Mutating a minibinder against a Vulcanisaeta NADP-binding domain

The target is a 6-phosphogluconate dehydrogenase NADP-binding domain-containing protein from an unclassified Vulcanisaeta: MKFCIVGLGRMGRGIAVNLLGRGHVVYGYDVNKSVYQSLTNLGLRALNDASECPTDVDYVILALPTGNEVIDVLKQLHTKSTILDTTTMGIEELNEVLNTVNREGLNYLTVRLEGGPKQAE

The starting design is a minibinder of 71 residues: MKLLEEVKMDSDFDDPFDALLKVIEIAEEFDLKRVAVVDVTPDKIKIRGREDDNEYVIILRDGRLRKYRLN

Co-folded model of the target and the binder:
Amino acid sequence: MKFCIVGLGRMGRGIAVNLLGRGHVVYGYDVNKSVYQSLTNLGLRALNDASECPTDVDYVILALPTGNEVIDVLKQLHTKSTILDTTTMGIEELNEVLNTVNREGLNYLTVRLEGGPKQAE
Amino acid sequence: MKLLEEVKMDSDFDDPFDALLKVIEIAEEFDLKRVAVVDVTPDKIKIRGREDDNEYVIILRDGRLRKYRLN
Repeated sequence: MKFCIVGLGRMGRGIAVNLLGRGHVVYGYDVNKSVYQSLTNLGLRALNDASECPTDVDYVILALPTGNEVIDVLKQLHTKSTILDTTTMGIEELNEVLNTVNREGLNYLTVRLEGGPKQAE
Repeated sequence: MKLLEEVKMDSDFDDPFDALLKVIEIAEEFDLKRVAVVDVTPDKIKIRGREDDNEYVIILRDGRLRKYRLN
């Protein structure tokens, strides 16, 4: 399968490493380009911004620090792919994210994973 | 709550990342495209969402994937 990961902090890196290790095609973006070196050595296809997520990916995965960053990314994505958002958010943040999702007509699942970033690696 | 669909699906996963792959498998099975909330615990994956005016719950547990309508 093909994936586009936006956010390459501890959770996003762990997801990327796992998908790459299983032989999937993985595109990734983070504002902090310093994370790219180790991930491209594993096969990550680094992007210059979130809008460059290929339209033919099977899933877009978000792993971002806050709901505001999720909203900013959602406004850049013009995708019909299902978005899996692993960002930890409070209820007020999630409601704001859901308003954006509905306005943009996006396919979106918020995923609450037990175990945090170490488990994702 | 009314059972709509039931299929066999391996409900074992070793870590939260394997659980994310299982969420993907469930999304493929039911062609989930609209807004949903997914809760992952060690023993089950629960998805709550809305289709049209109806709420649904999908539960993967004990080797079975079940979809329910809540109303």

The site has two parts. The binder's first helix lies against target Ile15, Asn18 and Arg22, on a helix, and target Phe3, Tyr59 and Leu84, on strands. Beside it, the binder's second strand pairs through backbone hydrogen bonds with the target strand running from Tyr108 to Arg112.

All structures here are computed, so every effect on binding is a prediction rather than a measurement. Each round mutates the best design so far, called the reference, and is compared with it. Mutations carry forward only where stated.

1. What happens on changing aspartate 18 to serine and leucine 21 to glycine? Result: Predicted binding is about the same. In the reference, binder Asp18 forms a salt bridge with target Arg22, and binder Leu21 packs against the same arginine. Serine only grazes it and glycine makes no lasting contact, while binder Pro16 picks up target Met11. Neither original contact with the arginine appears essential.

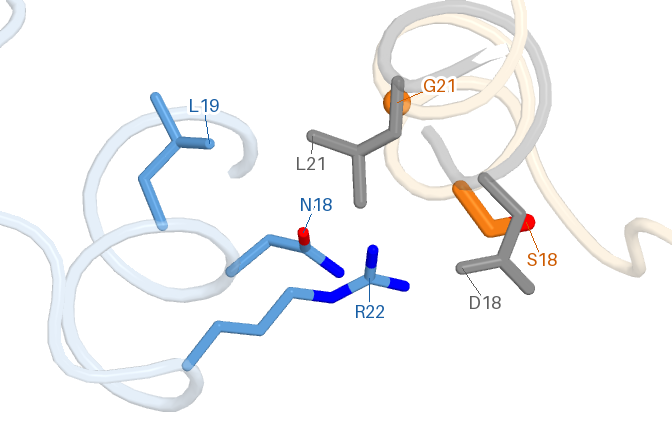
Aspartate 18 to serine and leucine 21 to glycine, with old side chains gray, new ones orange, and target Asn18, Leu19 and Arg22 blue. Here and below, any dashes link polar atoms that lie close in one sampled model; the text goes by what most predictions agree on, which may be fewer bonds.

2. How does the design fare with phenylalanine 17 to histidine, isoleucine 24 to alanine and valine 35 to alanine? Result: Predicted binding is weaker. Binder Ile24 spans target Phe3, Tyr59 and Leu84, whereas alanine reaches only the tyrosine. The histidine keeps the old ring's partners, and the backbone bond to target Tyr108 moves from binder Ala36 to Ala35. Lost hydrophobic packing is a plausible cause, though no mutation is isolated.

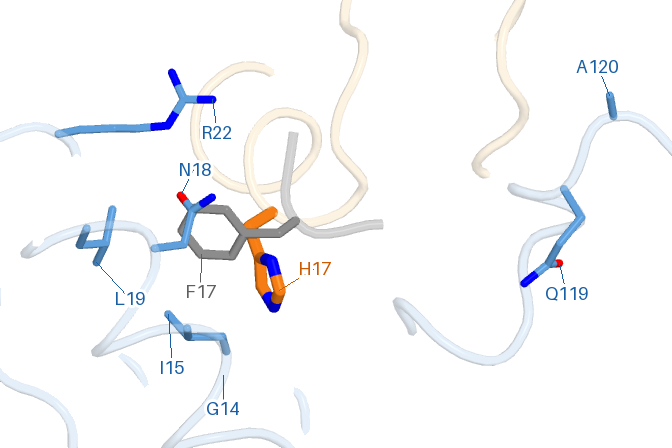
Phenylalanine 17 to histidine, near target Gly14, Ile15 and Asn18.

3. What follows from aspartate 15 to leucine, alanine 36 to proline and valine 38 to glycine? Result: The design is predicted to bind more weakly. Proline, which has no amide hydrogen to donate, loses the backbone bond to target Tyr108. Glycine keeps the strand pairing but gives up valine's packing against target Leu109 and Val111. The leucine's new contact with target Glu114 apparently cannot compensate.

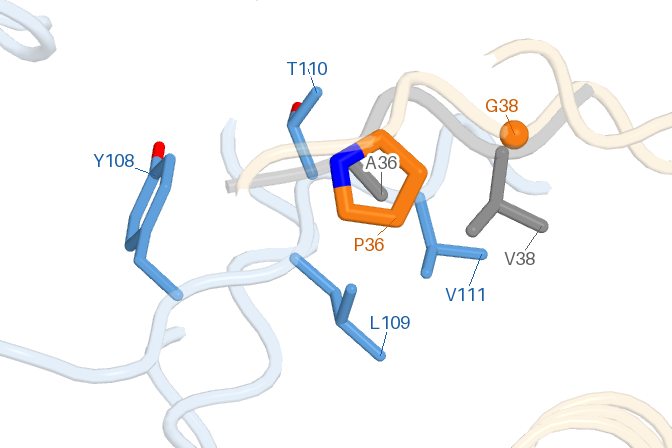
Valine 38 to glycine and alanine 36 to proline, along target Tyr108 through Val111.

4. What about glutamate 28 to serine, lysine 33 to leucine and arginine 34 to tyrosine? Result: Weaker binding is predicted. Binder Glu28 both hydrogen-bonds to target Tyr59 and rests against it, while the shorter serine hardly reaches. The leucine loses lysine's packing with target Asn107, and the new tyrosine, like the arginine before it, only skims the surface. Either loss may contribute.

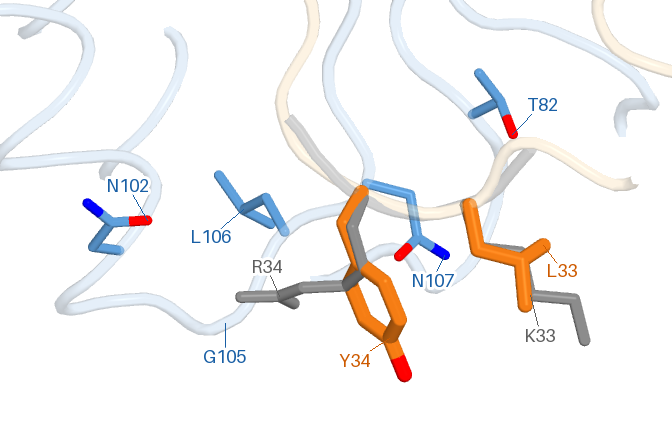
Arginine 34 to tyrosine and lysine 33 to leucine, near target Asn102, Leu106 and Asn107.

5. What is the effect of phenylalanine 17 to leucine, leucine 20 to alanine and arginine 34 to leucine? Result: These mutations weaken predicted binding. Binder Leu20 sits against target Ile15 and Leu84, and alanine leaves that patch largely uncovered. Binder Leu17 keeps target Ile15 but trades Asn18 for Gly14, while binder position 34 remains peripheral. A less well filled helix interface is the likely cost.

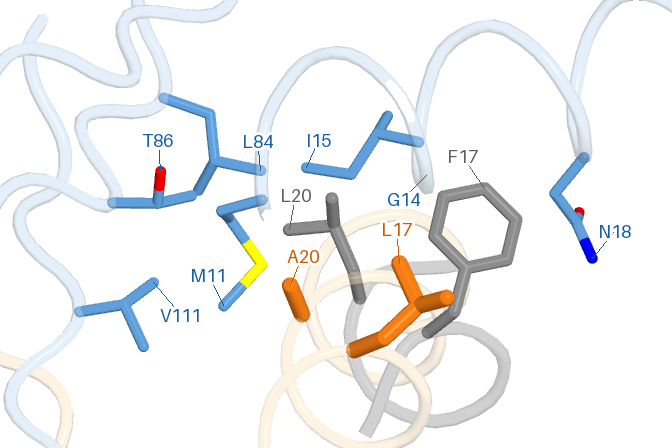
Phenylalanine 17 to leucine and leucine 20 to alanine, with target Ile15, Asn18 and Leu84.

6. What comes of aspartate 18 to isoleucine and arginine 34 to glycine? Result: Predicted binding is far stronger, and both mutations enter the reference. Where binder Arg34 only brushes the target, Gly34 makes backbone hydrogen bonds to target Asn107 and Tyr108. Glycine allows backbone angles that other residues resist, which may let this loop extend the strand pairing as tyrosine and leucine do not. The isoleucine gives up the salt bridge to target Arg22. The contacts point toward the glycine, but neither mutation is tested alone.

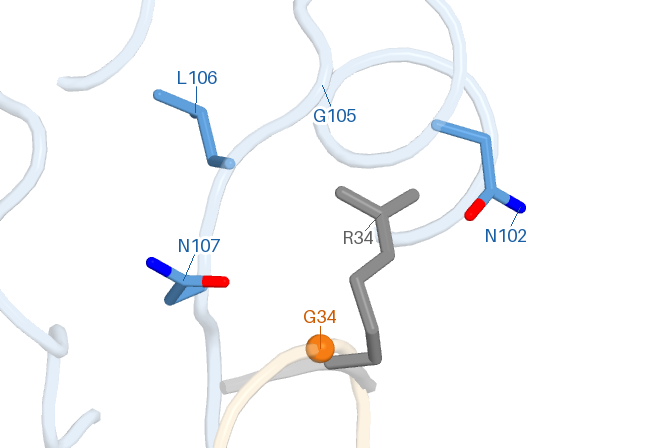
Arginine 34 to glycine, beside target Asn102, Gly105, Leu106 and Asn107.

7. What happens with isoleucine 18 to tyrosine, leucine 21 to tyrosine and proline 42 to lysine? Result: There is little change in predicted binding. Both tyrosines lie against target Arg22, and binder Tyr21 also meets target Leu19 and hydrogen-bonds to target His24. However, binder Phe17 loses target Leu19 and Arg22, so the new rings may simply take over existing packing. The lysine finds no stable partner.

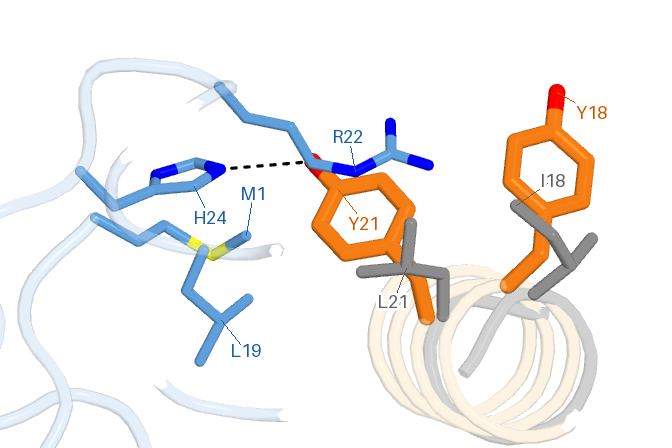
Leucine 21 to tyrosine and isoleucine 18 to tyrosine, with target Leu19, Arg22 and His24.

8. How do aspartate 14 to asparagine, aspartate 15 to threonine and alanine 27 to valine fare? Result: Predicted binding is stronger, and all three join the reference. Binder Val27 keeps alanine's contact with target Tyr59 and also reaches target Leu109, while binder Val35 settles against target Val101. The two loop mutations remove negative charges but make only glancing contact around target Pro117. Fuller hydrophobic packing may explain the gain, although the charge change could share in it.

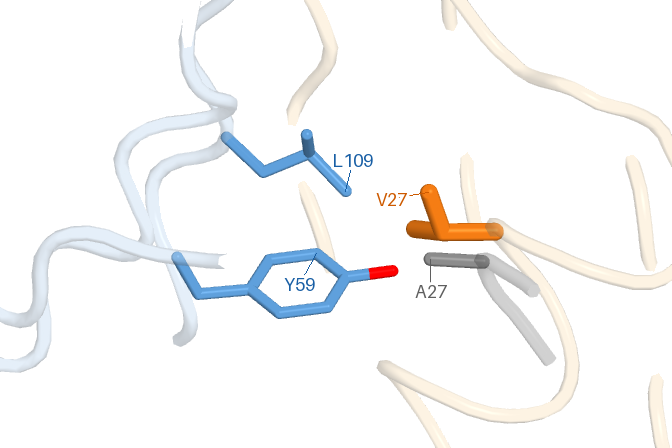
Alanine 27 to valine, with target Tyr59 and Leu109.

9. What follows from proline 16 to methionine, alanine 19 to leucine and glutamate 28 to aspartate? Result: Binding is predicted to be weaker. The binder shifts on the target, its position 16 moving from target Gln119 and Ala120 to Met11 and Leu113. Aspartate, one carbon shorter than glutamate, loses the hydrogen bond to target Tyr59, and the leucine finds no steady partner. Binder Phe13 gains contacts, but these seem not to repay packing lost at target Leu84, Leu109 and Val111.

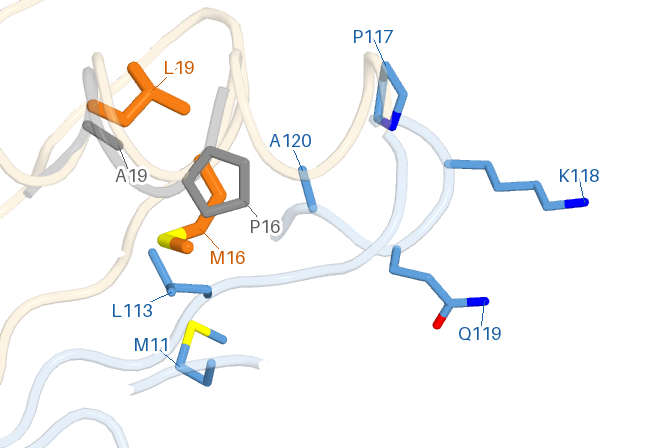
Proline 16 to methionine and alanine 19 to leucine, near target Met11, Leu113 and Gln119.

10. What about isoleucine 24 to methionine with valine 35 to isoleucine? Result: Predicted binding holds roughly level. Methionine covers the same target Phe3, Tyr59 and Leu84, adding a backbone hydrogen bond to the tyrosine, while binder Val27 loses its contact there. The new isoleucine keeps target Val101. Both positions seem to accept a similar hydrophobic side chain.

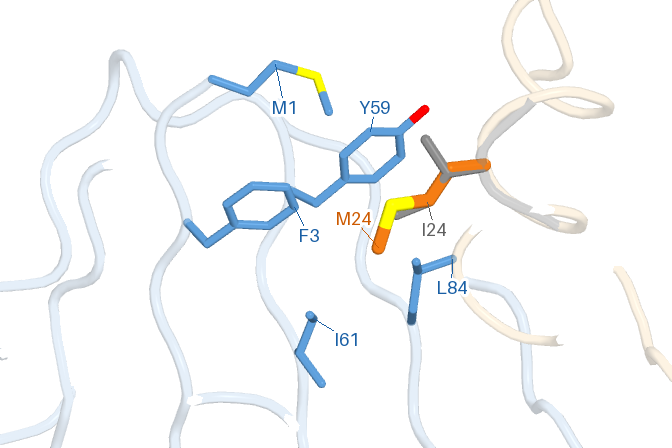
Isoleucine 24 to methionine, among target Phe3, Tyr59, Ile61 and Leu84.

11. What is the effect of phenylalanine 17 to tyrosine, alanine 19 to serine and isoleucine 24 to leucine? Result: The prediction is for weaker binding. The ring at binder position 17 leaves target Leu19 and Arg22 for Met11, Gly14 and Ile15. The leucine retains isoleucine's partners and the serine stays marginal. Binder Leu20 gains packing, but binder Val27 and Val35 lose target Leu109 and Val101, respectively. These mixed changes single out no cause.

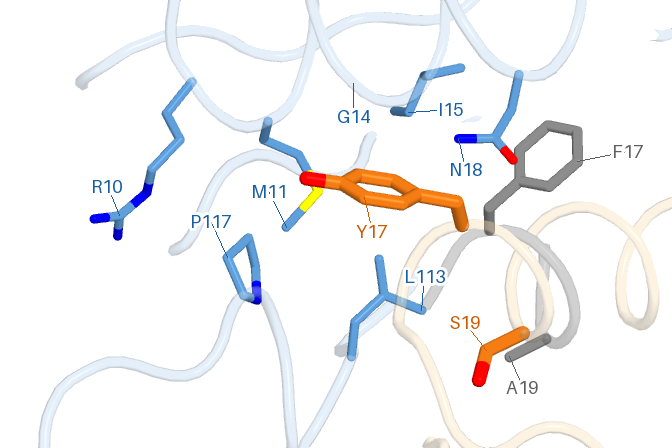
Phenylalanine 17 to tyrosine and alanine 19 to serine, near target Met11, Ile15, Asn18 and Leu113.

12. What happens when isoleucine 24 to methionine is paired with valine 37 to isoleucine? Result: Predicted binding is essentially unchanged. Methionine again occupies the patch around target Tyr59. Binder Ile37 rests on target Thr110 just as valine does, so its extra carbon seems to find nothing new.

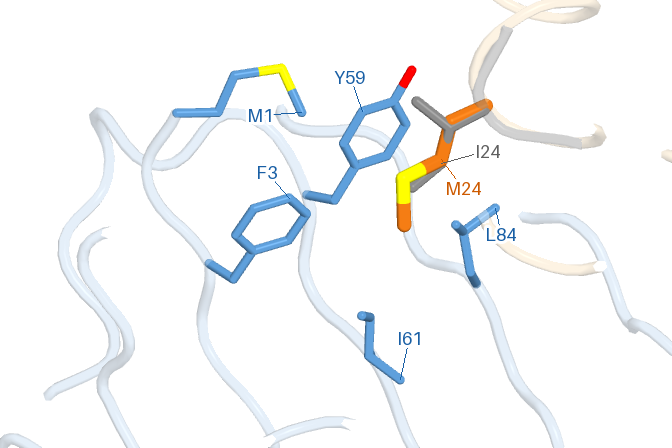
Isoleucine 24 to methionine, facing target Phe3, Tyr59 and Leu84.

13. And valine 23 to isoleucine with isoleucine 24 to methionine? Result: The design roughly matches the reference in predicted binding. Binder Ile23 keeps target Val111, and methionine behaves as before. Binder Val40 gains a backbone bond to target Glu114, while binder Leu21 loses target Arg22, suggesting an even trade.

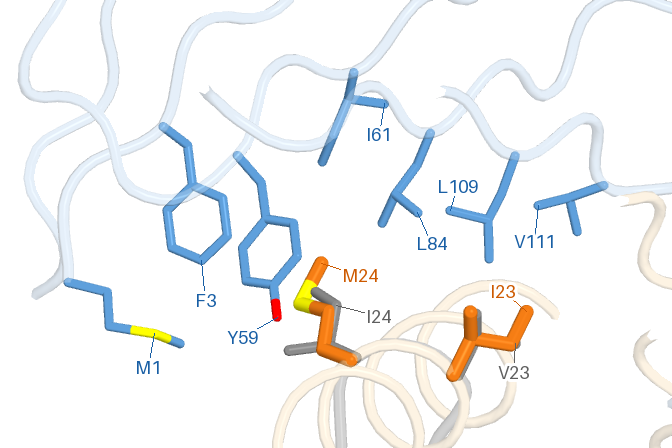
Isoleucine 24 to methionine and valine 23 to isoleucine, with target Tyr59, Leu84 and Val111.

14. What comes of proline 16 to glutamate, valine 23 to tyrosine and valine 35 to alanine? Result: Predicted binding is far weaker. In the reference, the proline meets target Gln119 and Ala120, and the valines meet target Val111 and Val101. The mutant cannot be placed reliably on the target, so its contacts are unknown. Crowding by tyrosine in a space suited to valine or isoleucine is one possibility.

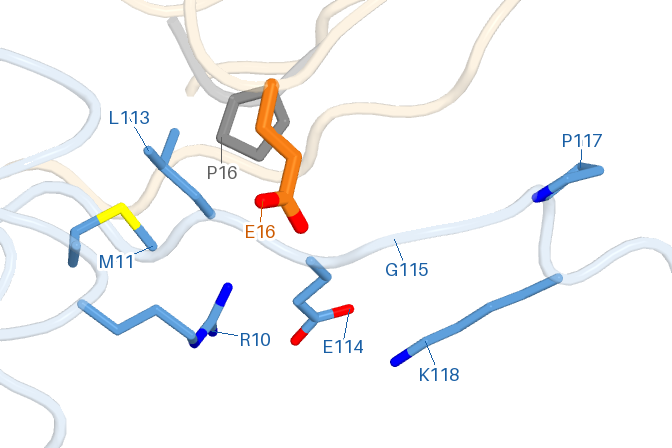
Proline 16 to glutamate, shown with target Met11, Leu113, Glu114 and Pro117.

15. How does the design fare with valine 35 to isoleucine and proline 42 to alanine? Result: No clear difference in binding is predicted. Isoleucine keeps target Val101 and adds Asn102. Alanine gives up proline's contact with target Gly115 and only skirts target Gly116 and Pro117. Both look like minor adjustments at the edges of the site.

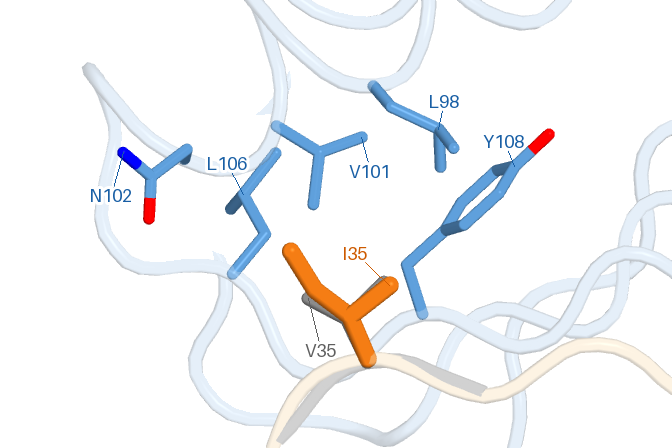
Valine 35 to isoleucine, beside target Leu98, Val101 and Asn102.

16. What about proline 16 to asparagine and valine 40 to methionine? Result: This pair makes predicted binding weaker. Like methionine in round 9, asparagine exchanges target Gln119 and Ala120 for Met11 and Leu113. Binder Met40 keeps target Leu113 but loses target Pro117 and the backbone bond to target Arg112. Fraying of the strand pairing, loss of proline's rigidity, or both could be responsible.

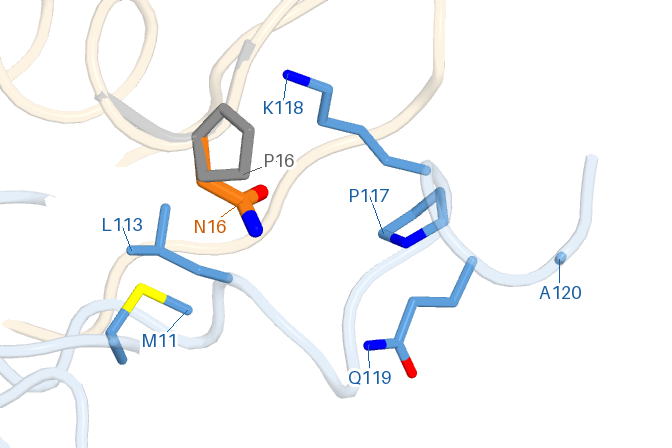
Proline 16 to asparagine, near target Met11, Leu113, Gln119 and Ala120.

17. What follows from leucine 20 to tyrosine and valine 38 to threonine? Result: Much weaker binding is predicted. Tyrosine keeps target Ile15 and loses Leu84, while reaching target Met11, Thr86, Val111 and Leu113. Threonine preserves the backbone bonds but loses target Leu109. Each mutation brings a hydroxyl into largely nonpolar surroundings, where shedding water may cost more than the added contacts return.

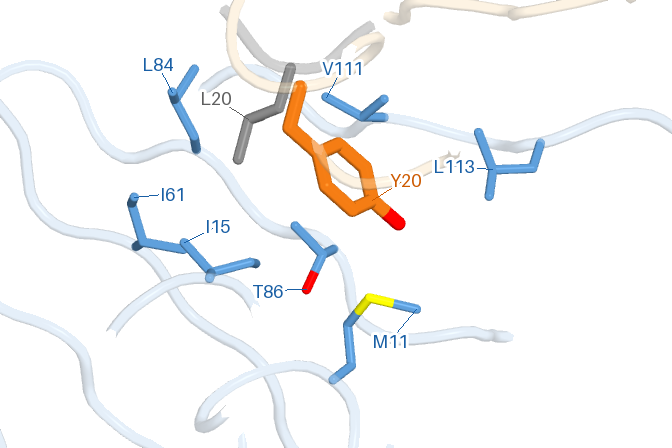
Leucine 20 to tyrosine, among target Ile15, Leu84, Thr86 and Val111.

18. What is the effect of lysine 33 to isoleucine and proline 42 to alanine? Result: Predicted binding stays about where it is. Isoleucine, like lysine in the reference, scarcely meets target Asn107. Binder position 42 swaps target Gly115 for Lys118. These loop side chains appear to contribute little.

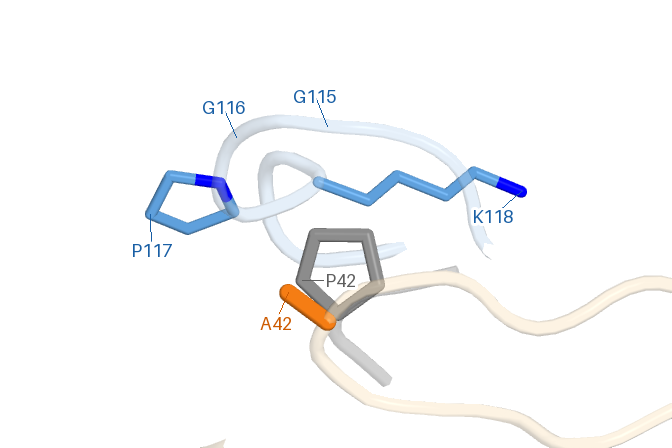
Proline 42 to alanine, beside target Gly115 through Lys118.

19. What happens with asparagine 14 to methionine, leucine 20 to methionine and valine 27 to tyrosine? Result: The design is predicted to bind far more weakly. Binder Met20 keeps target Ile15 but loses Leu84, binder Tyr27 exchanges target Tyr59 for Thr82, and binder Met14 has no lasting contact. Packing also disappears at binder Val23, Val35 and Ala36. The bulky tyrosine may wedge the surfaces apart, though its effect is not isolated.

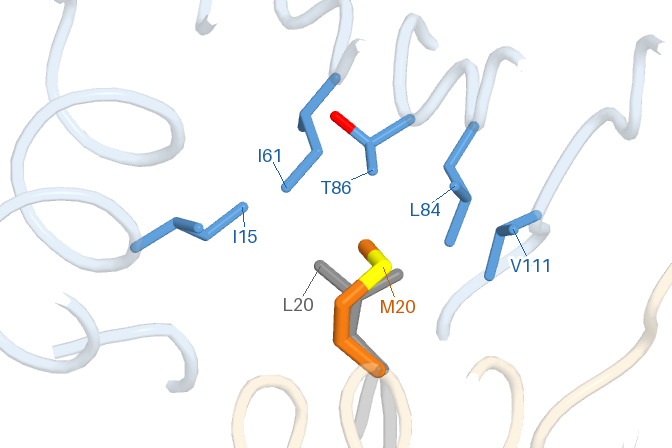
Leucine 20 to methionine, with target Ile15, Ile61, Leu84 and Val111.

The best design overall is the reference from round 8: MKLLEEVKMDSDFNTPFIALLKVIEIVEEFDLKGVAVVDVTPDKIKIRGREDDNEYVIILRDGRLRKYRLN

It carries aspartate 18 to isoleucine and arginine 34 to glycine from round 6, plus aspartate 14 to asparagine, aspartate 15 to threonine and alanine 27 to valine from round 8. Its predicted binding is far stronger than that of the starting design, and its interface is modeled with confidence.

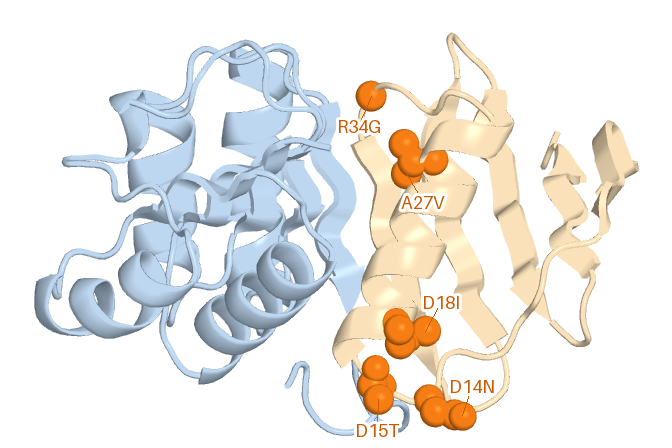
The whole final complex, with the target pale blue, the binder pale orange and side chains that differ from the start as orange spheres.

What does this target want from a binder? On the binder's helix, the predictions favor a hydrophobic face of moderately sized side chains: Leu20 against target Ile15 and Leu84, valine or isoleucine at 23 against target Val111, isoleucine or methionine at 24 over target Phe3, Tyr59 and Leu84, and Val27 between target Tyr59 and Leu109. They also favor keeping binder Pro16, Phe17 and Glu28, the last long enough to hydrogen-bond to target Tyr59.

Along the binder's strand, the predictions favor backbone pairing from target Tyr108 to Arg112, led in by a glycine at binder position 34 and continued by binder Ala36, Val38 and Val40. Binder positions 35 and 37 take valine or isoleucine, while 18, 21, 33 and 42 tolerate more variety, and the salt bridge to target Arg22 appears dispensable.

The predictions disfavor designs that shrink binder positions 20 or 24 to alanine, put tyrosine at 20, 23 or 27, shorten position 28, or disturb the strand with proline at 36, glycine or threonine at 38, or methionine at 40. Because every round combines mutations, each of these single-position preferences remains an inference.